Side-chain swaps in a nanobody modelled against an HPt domain protein

The starting design is a nanobody (VHH) that sits across the helices of an HPt domain-containing protein from Rhizobiaceae, with CDR3 reaching the target's N-terminal loop. The structures and all effects on binding are a model's predictions, presumably reasonable guesses, and none has been measured.

Target sequence: MQEPGKTLDEMTLRERSNIMSMVAEALEETAGQAQEIGDIRYAANSSCLAHTIRGLVSDLSPRELRAATILLEQGISLVASFENRMRGGSTLQ

Starting nanobody: QVQLVESGGGSVQPGESLRLSCQASGRALGVIYFAWYRQAPGKQRELVARILLNSNTYYGDSAWGRFTISRDNTRNTVYLQMTSLNVEDTAVYYCNGFIYDRGSPEPFTAYWGRGTQVTVSS

Structure prediction before any mutation:
Amino acid sequence: MQEPGKTLDEMTLRERSNIMSMVAEALEETAGQAQEIGDIRYAANSSCLAHTIRGLVSDLSPRELRAATILLEQGISLVASFENRMRGGSTLQ
Amino acid sequence: QVQLVESGGGSVQPGESLRLSCQASGRALGVIYFAWYRQAPGKQRELVARILLNSNTYYGDSAWGRFTISRDNTRNTVYLQMTSLNVEDTAVYYCNGFIYDRGSPEPFTAYWGRGTQVTVSS
Repeated sequence: MQEPGKTLDEMTLRERSNIMSMVAEALEETAGQAQEIGDIRYAANSSCLAHTIRGLVSDLSPRELRAATILLEQGISLVASFENRMRGGSTLQ
Repeated sequence: QVQLVESGGGSVQPGESLRLSCQASGRALGVIYFAWYRQAPGKQRELVARILLNSNTYYGDSAWGRFTISRDNTRNTVYLQMTSLNVEDTAVYYCNGFIYDRGSPEPFTAYWGRGTQVTVSS
């Protein structure tokens, strides 16, 4: 049995808030890790984005949905960027 | 289009272990969370475990202490290691994820796998 996919705009306020918090939490953790290794610029950017994401949750307006989408995209990208650097993904080849 | 493909289900005896896998295929660029749900005949679907982008985990009451969820972000794959299985764990296990796919008109969407049967019987 297939179930239809639920998109961000089909979610309740509670469901969307949970999604936003999951990404904000990841950004806060990578900010802490970046601080530990001295990457102050990344830590500041990641922390700032997390704060912005946590501040957005208020209602289901179309404007806030568009903003949430943009912030989530930025959040995923920032976390992936840090993970790639910590993994030592660069090779000397 | 993104698809979630489960594997690892099967029949085992009580006390044995199984490892379930689920991979997000297609154009998935990131998975905000993965989860495993299960549904036994005549019962409602229930959360077994969830793992977040930062690898933080949450477990349902039935899984606590016996099951371990993990993820491999480079392969967009989630695993469920199940140990000390008993008859009450018999169910269809469903993979679930909230996935970013930039190529979709709705780039953030929840997906469900087709499910994989786990049967525990003596």

Numbering is sequential along each chain and follows no antibody scheme. In CDR1, Ile32 and Tyr33 cover the target's Ile19 and Met22. CDR2 lies against target Ala26 and Val79, with Asn54 and Asn56 hydrogen-bonded to Glu29. In CDR3, Phe98 and Phe108 make largely hydrophobic contacts, while the backbone pairs with the target's at Lys6 and Leu8. Each variant is compared with the parent sequence, the best design up to that point. All swaps are in the nanobody.

1. Y33W, E106D and T109D together are computed to be strongly unfavorable. The parent's Tyr33 rests against target Ile19 and Met22, while Glu106 and Thr109 lie along the N-terminal loop, Glu106 near the like-charged Asp9. The variant has no reliable placement, so the bulkier ring and the added negative charge remain only possible causes.

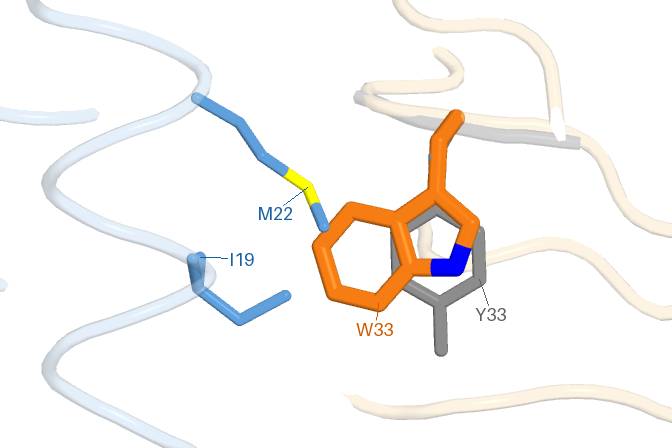
Y33W, laid onto the parent's pose, beside Ile19 and Met22, with the old side chain gray, the new one orange and target residues blue. Here and below, any dashes link polar atoms that lie close in one sampled model; the text counts only contacts that most of the models share.

2. N54L is expected to reduce affinity. Asn54 in CDR2 hydrogen-bonds to target Glu29, which leucine's side chain cannot do. Leucine instead touches Glu29, Thr30, Val79 and Glu83, a mostly polar patch that probably suits a hydrocarbon poorly.

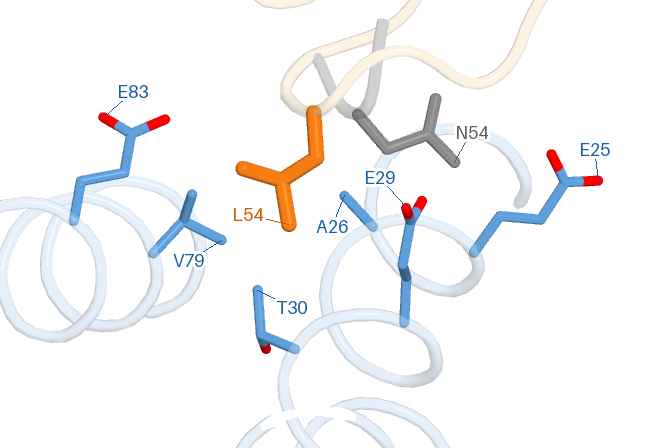
N54L among target Ala26, Glu29, Thr30, Val79 and Glu83.

3. For F98W, the computed effect is unfavorable. Phe98 nestles against target Leu8, Met11 and Ile19. Tryptophan is also aromatic but may be too large for this spot, although the modelled complex is too uncertain to confirm that.

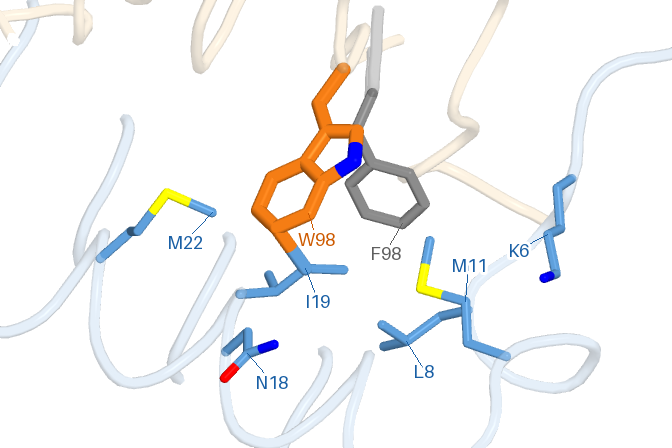
F98W with target Leu8, Met11, Ile19 and Met22.

4. F98N is expected to reduce affinity sharply. Again no dependable pose emerges. A small, polar asparagine would cover the same hydrophobic residues poorly, so the two swaps suggest that both size and nonpolar character matter here.

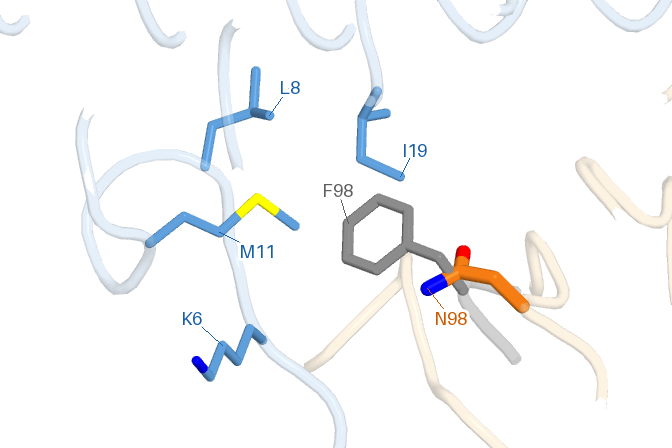
F98N with target Leu8, Met11 and Ile19.

5. The combination of I32Y, N56H and E106H is computed to be unfavorable. Tyr32 keeps target Val23 and Ile76 but loses Ile19 and Met22. His56 retains the hydrogen bond to Glu29, and His106 still touches Thr7 without the repulsion from Asp9. CDR2 also loses contacts with Met22 and Ala26. Reduced hydrophobic contact may outweigh small gains along the N-terminal loop, but no single swap can be blamed.

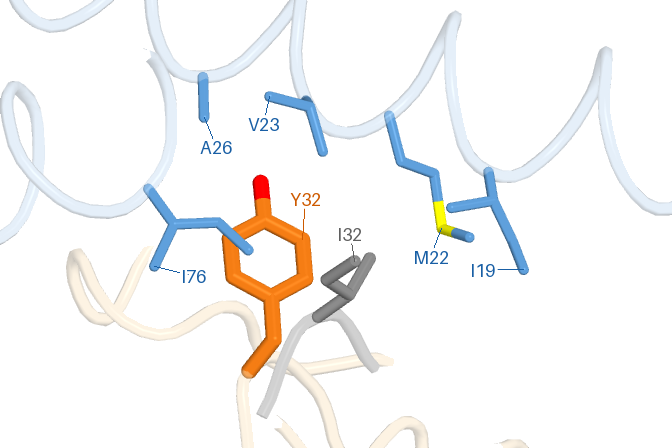
I32Y with target Ile19, Met22, Val23 and Ile76.

6. N54E is expected to enhance affinity. The pose shifts, and position 54 trades its hydrogen bond to target Glu29 for a salt bridge with Arg87 and a backbone hydrogen bond to Glu83. Nanobody Ser55 also bonds to Glu83, and Leu53 moves from Ala26 to Ala80. These gains, unlike leucine's contacts, suit the charged surface and apparently outweigh the like charge of Glu83 and a few lost hydrophobic contacts. This variant becomes the parent sequence.

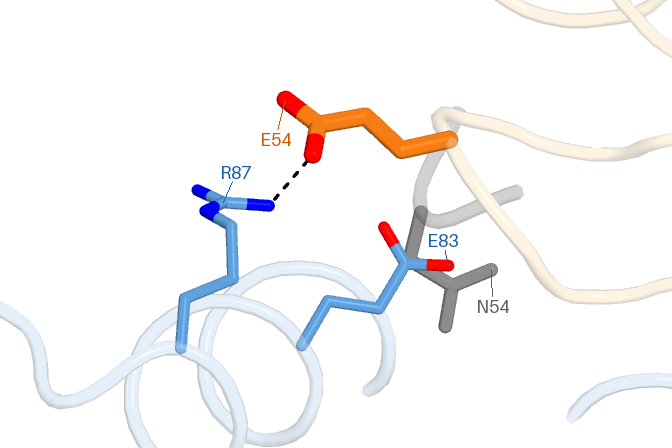
N54E near target Glu83 and Arg87, with the old binder laid onto the new pose.

7. Combining L53F, P107I and T109E is computed to be highly unfavorable. In the parent, Leu53 fits against target Ile76, Val79 and Ala80, Pro107 meets Thr69, and Thr109 lies by Gly5 and Lys6. Added bulk, a loosened loop or the new charge could each be responsible, and the model cannot place the variant well enough to say.

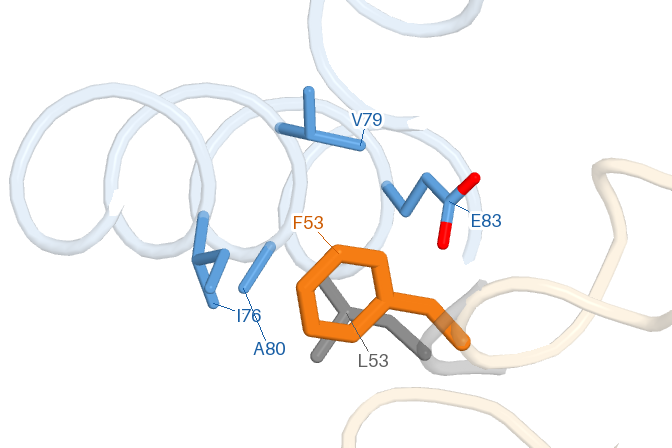
L53F beside target Ile76, Val79 and Ala80.

8. Y33F is computed to be about neutral. Both rings rest against target Met22, which suggests that the tyrosine hydroxyl contributes little. The parent keeps Tyr33.

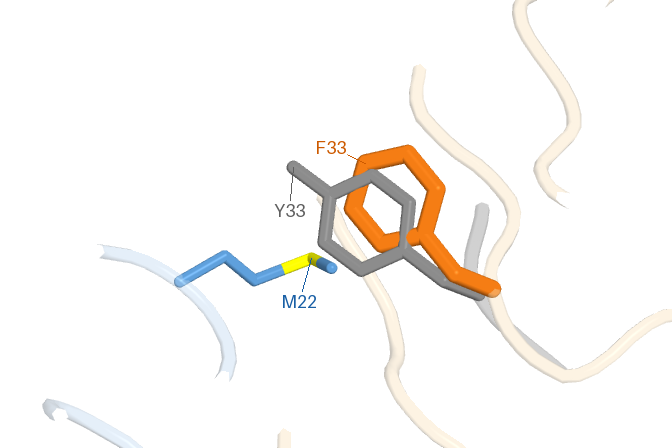
Y33F against target Met22.

9. With S55D, T57P and Y100N, a large drop in affinity is expected. The parent's Ser55 hydrogen-bonds to target Glu83, Thr57 grazes Glu29, and Tyr100 bonds to Glu73. Aspartate could repel Glu83, proline could distort CDR2, and asparagine may fall short of Glu73, but the pose is too uncertain to distinguish these explanations.

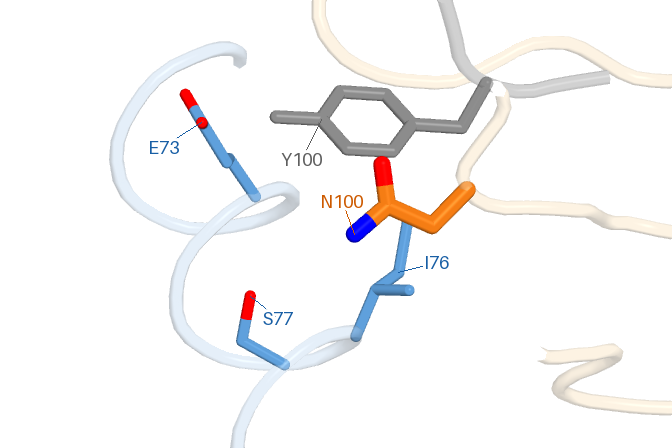
Y100N near target Glu73 and Ile76.

10. N56H alone is computed to be favorable. Asn56 touches target Ala26 and makes a backbone hydrogen bond with Glu83. Histidine keeps Ala26, adds Val79 and hydrogen-bonds to both Glu29 and Glu83, so its polar ring seems to suit a hydrophobic spot edged by acids. Nanobody Leu52 and Phe98 also gain contacts with Val23 and Met11, respectively. The swap, seen in variant 5 with other changes and before the pose shift, joins the parent sequence.

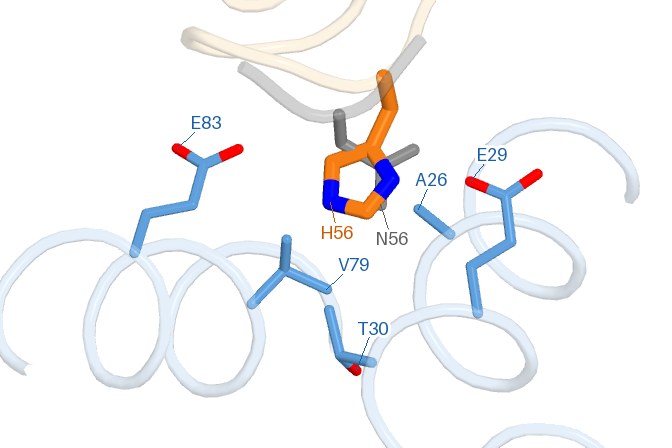
N56H among target Ala26, Glu29, Val79 and Glu83.

11. T109V is expected to leave affinity essentially unchanged. Valine has nearly threonine's shape and lies against the same target residues, Gly5 and Lys6, so the hydroxyl appears dispensable. Thr109 stays.

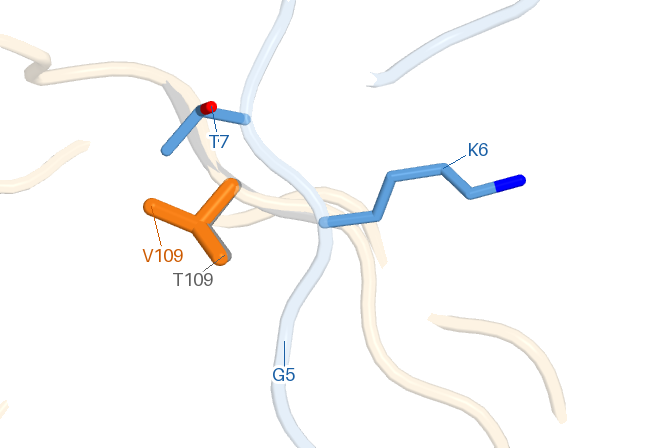
T109V alongside target Gly5, Lys6 and Thr7.

12. Y100R makes little computed difference. Tyr100 leans on and hydrogen-bonds to target Glu73, whereas arginine only brushes it, forming no salt bridge despite the opposite charge. Nanobody Phe108 loses Thr69, but Glu106 is no longer close to target Asp9, so losses and gains may cancel. Tyr100 is retained.

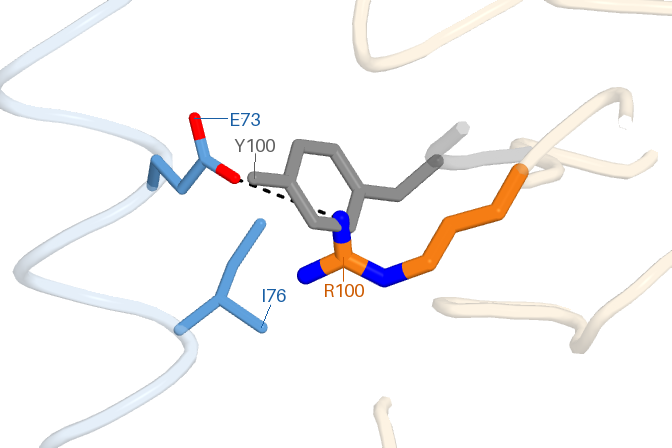
Y100R near target Glu73 and Ile76.

13. L53K is expected to reduce affinity greatly. Lysine keeps target Val79 and Ala80 but gives up Ile76 and reaches Glu83 without forming a salt bridge. The likely cost is a charge placed on the hydrophobic patch that leucine covers.

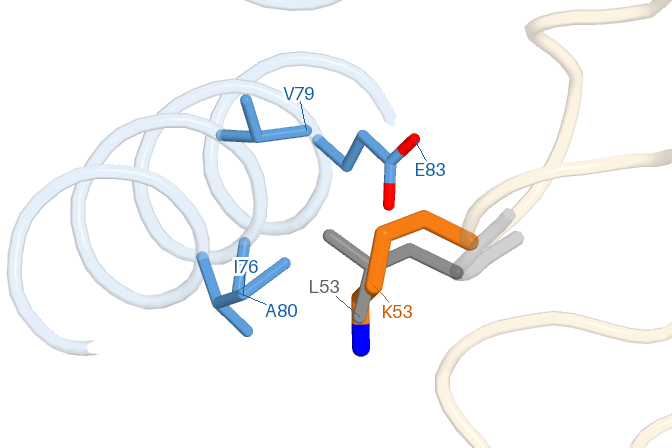
L53K with target Ile76, Val79, Ala80 and Glu83.

14. Together, A28D, S55T and A110L are computed to be favorable. Position 28 has no lasting target contact before or after. Thr55 keeps serine's hydrogen bonds to target Glu83 and fits more closely against it. Leu110 preserves the backbone bond to Lys6 while reaching Met11, Glu15 and Ile19, and nanobody Trp112 gains a hydrogen bond to Glu15. The added hydrophobic contact is a plausible cause, though it is not tested alone. All three swaps enter the parent sequence.

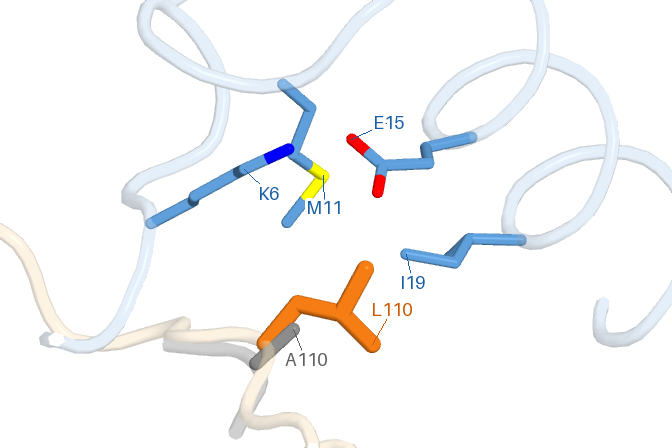
A110L with target Lys6, Met11, Glu15 and Ile19.

15. The reversion T55S is computed to be roughly neutral. Serine makes the same hydrogen bonds to target Glu83, so threonine's extra methyl probably explains little of the preceding gain. The parent retains Thr55.

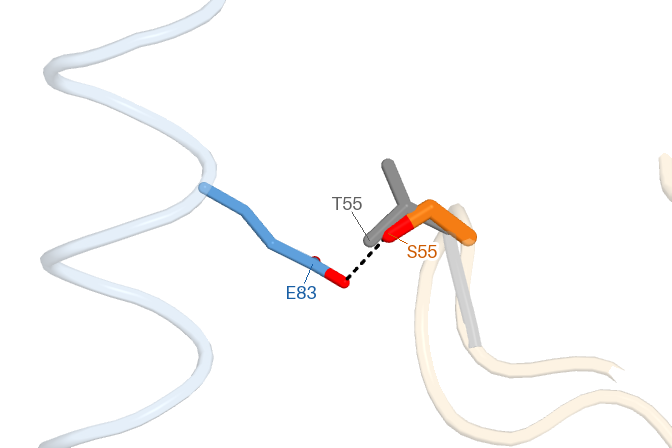
T55S beside target Glu83.

16. L52I, Y58K and I99V together have no clear effect on expected affinity. Ile52 keeps target Met22 and exchanges Val23 for Ala26. Lys58 forms a salt bridge with Glu25 where tyrosine had no steady partner, and position 99 still has none. Nanobody Arg50 also pairs with Glu29. The contacts do not explain why these salt bridges bring no net gain, and the swaps are not kept.

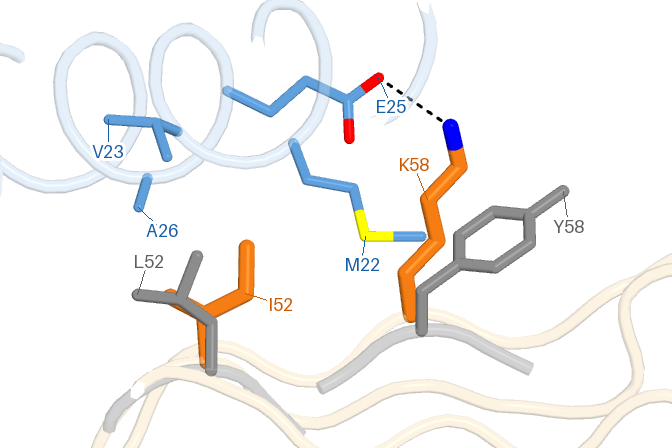
L52I and Y58K with target Met22, Val23, Glu25 and Ala26.

The best design overall is variant 14, which carries A28D, N54E, S55T, N56H and A110L. Its interface is confidently modelled, and it is computed to be far more favorable than the start.

Final nanobody: QVQLVESGGGSVQPGESLRLSCQASGRDLGVIYFAWYRQAPGKQRELVARILLETHTYYGDSAWGRFTISRDNTRNTVYLQMTSLNVEDTAVYYCNGFIYDRGSPEPFTLYWGRGTQVTVSS

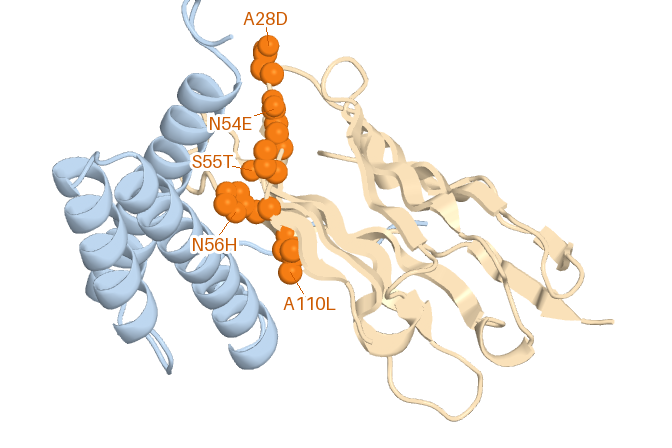
The final complex, with the target pale blue, the nanobody pale orange and side chains that differ from the start as orange spheres.

The predictions favor a binder that covers this target's hydrophobic surface with well-sized nonpolar side chains. Phe98 and Leu110 meet target Met11 and Ile19, a tyrosine or phenylalanine at 33 meets Met22, and Leu53 covers Ile76, Val79 and Ala80. Ile32 and Phe108 also converge on Ile76, though neither is varied alone, and the CDR3 backbone stays paired with target Lys6.

At the polar edge, the predictions favor glutamate at 54 facing target Arg87, serine or threonine at 55 bonding to Glu83, and histidine at 56 bridging Ala26, Val79 and Glu29. Valine at 109 and arginine at 100 are tolerated, but a positive charge near a target acid does not guarantee a gain. The computed results argue against lysine at 53, leucine at 54, and either a bulkier ring or a small polar side chain at 98.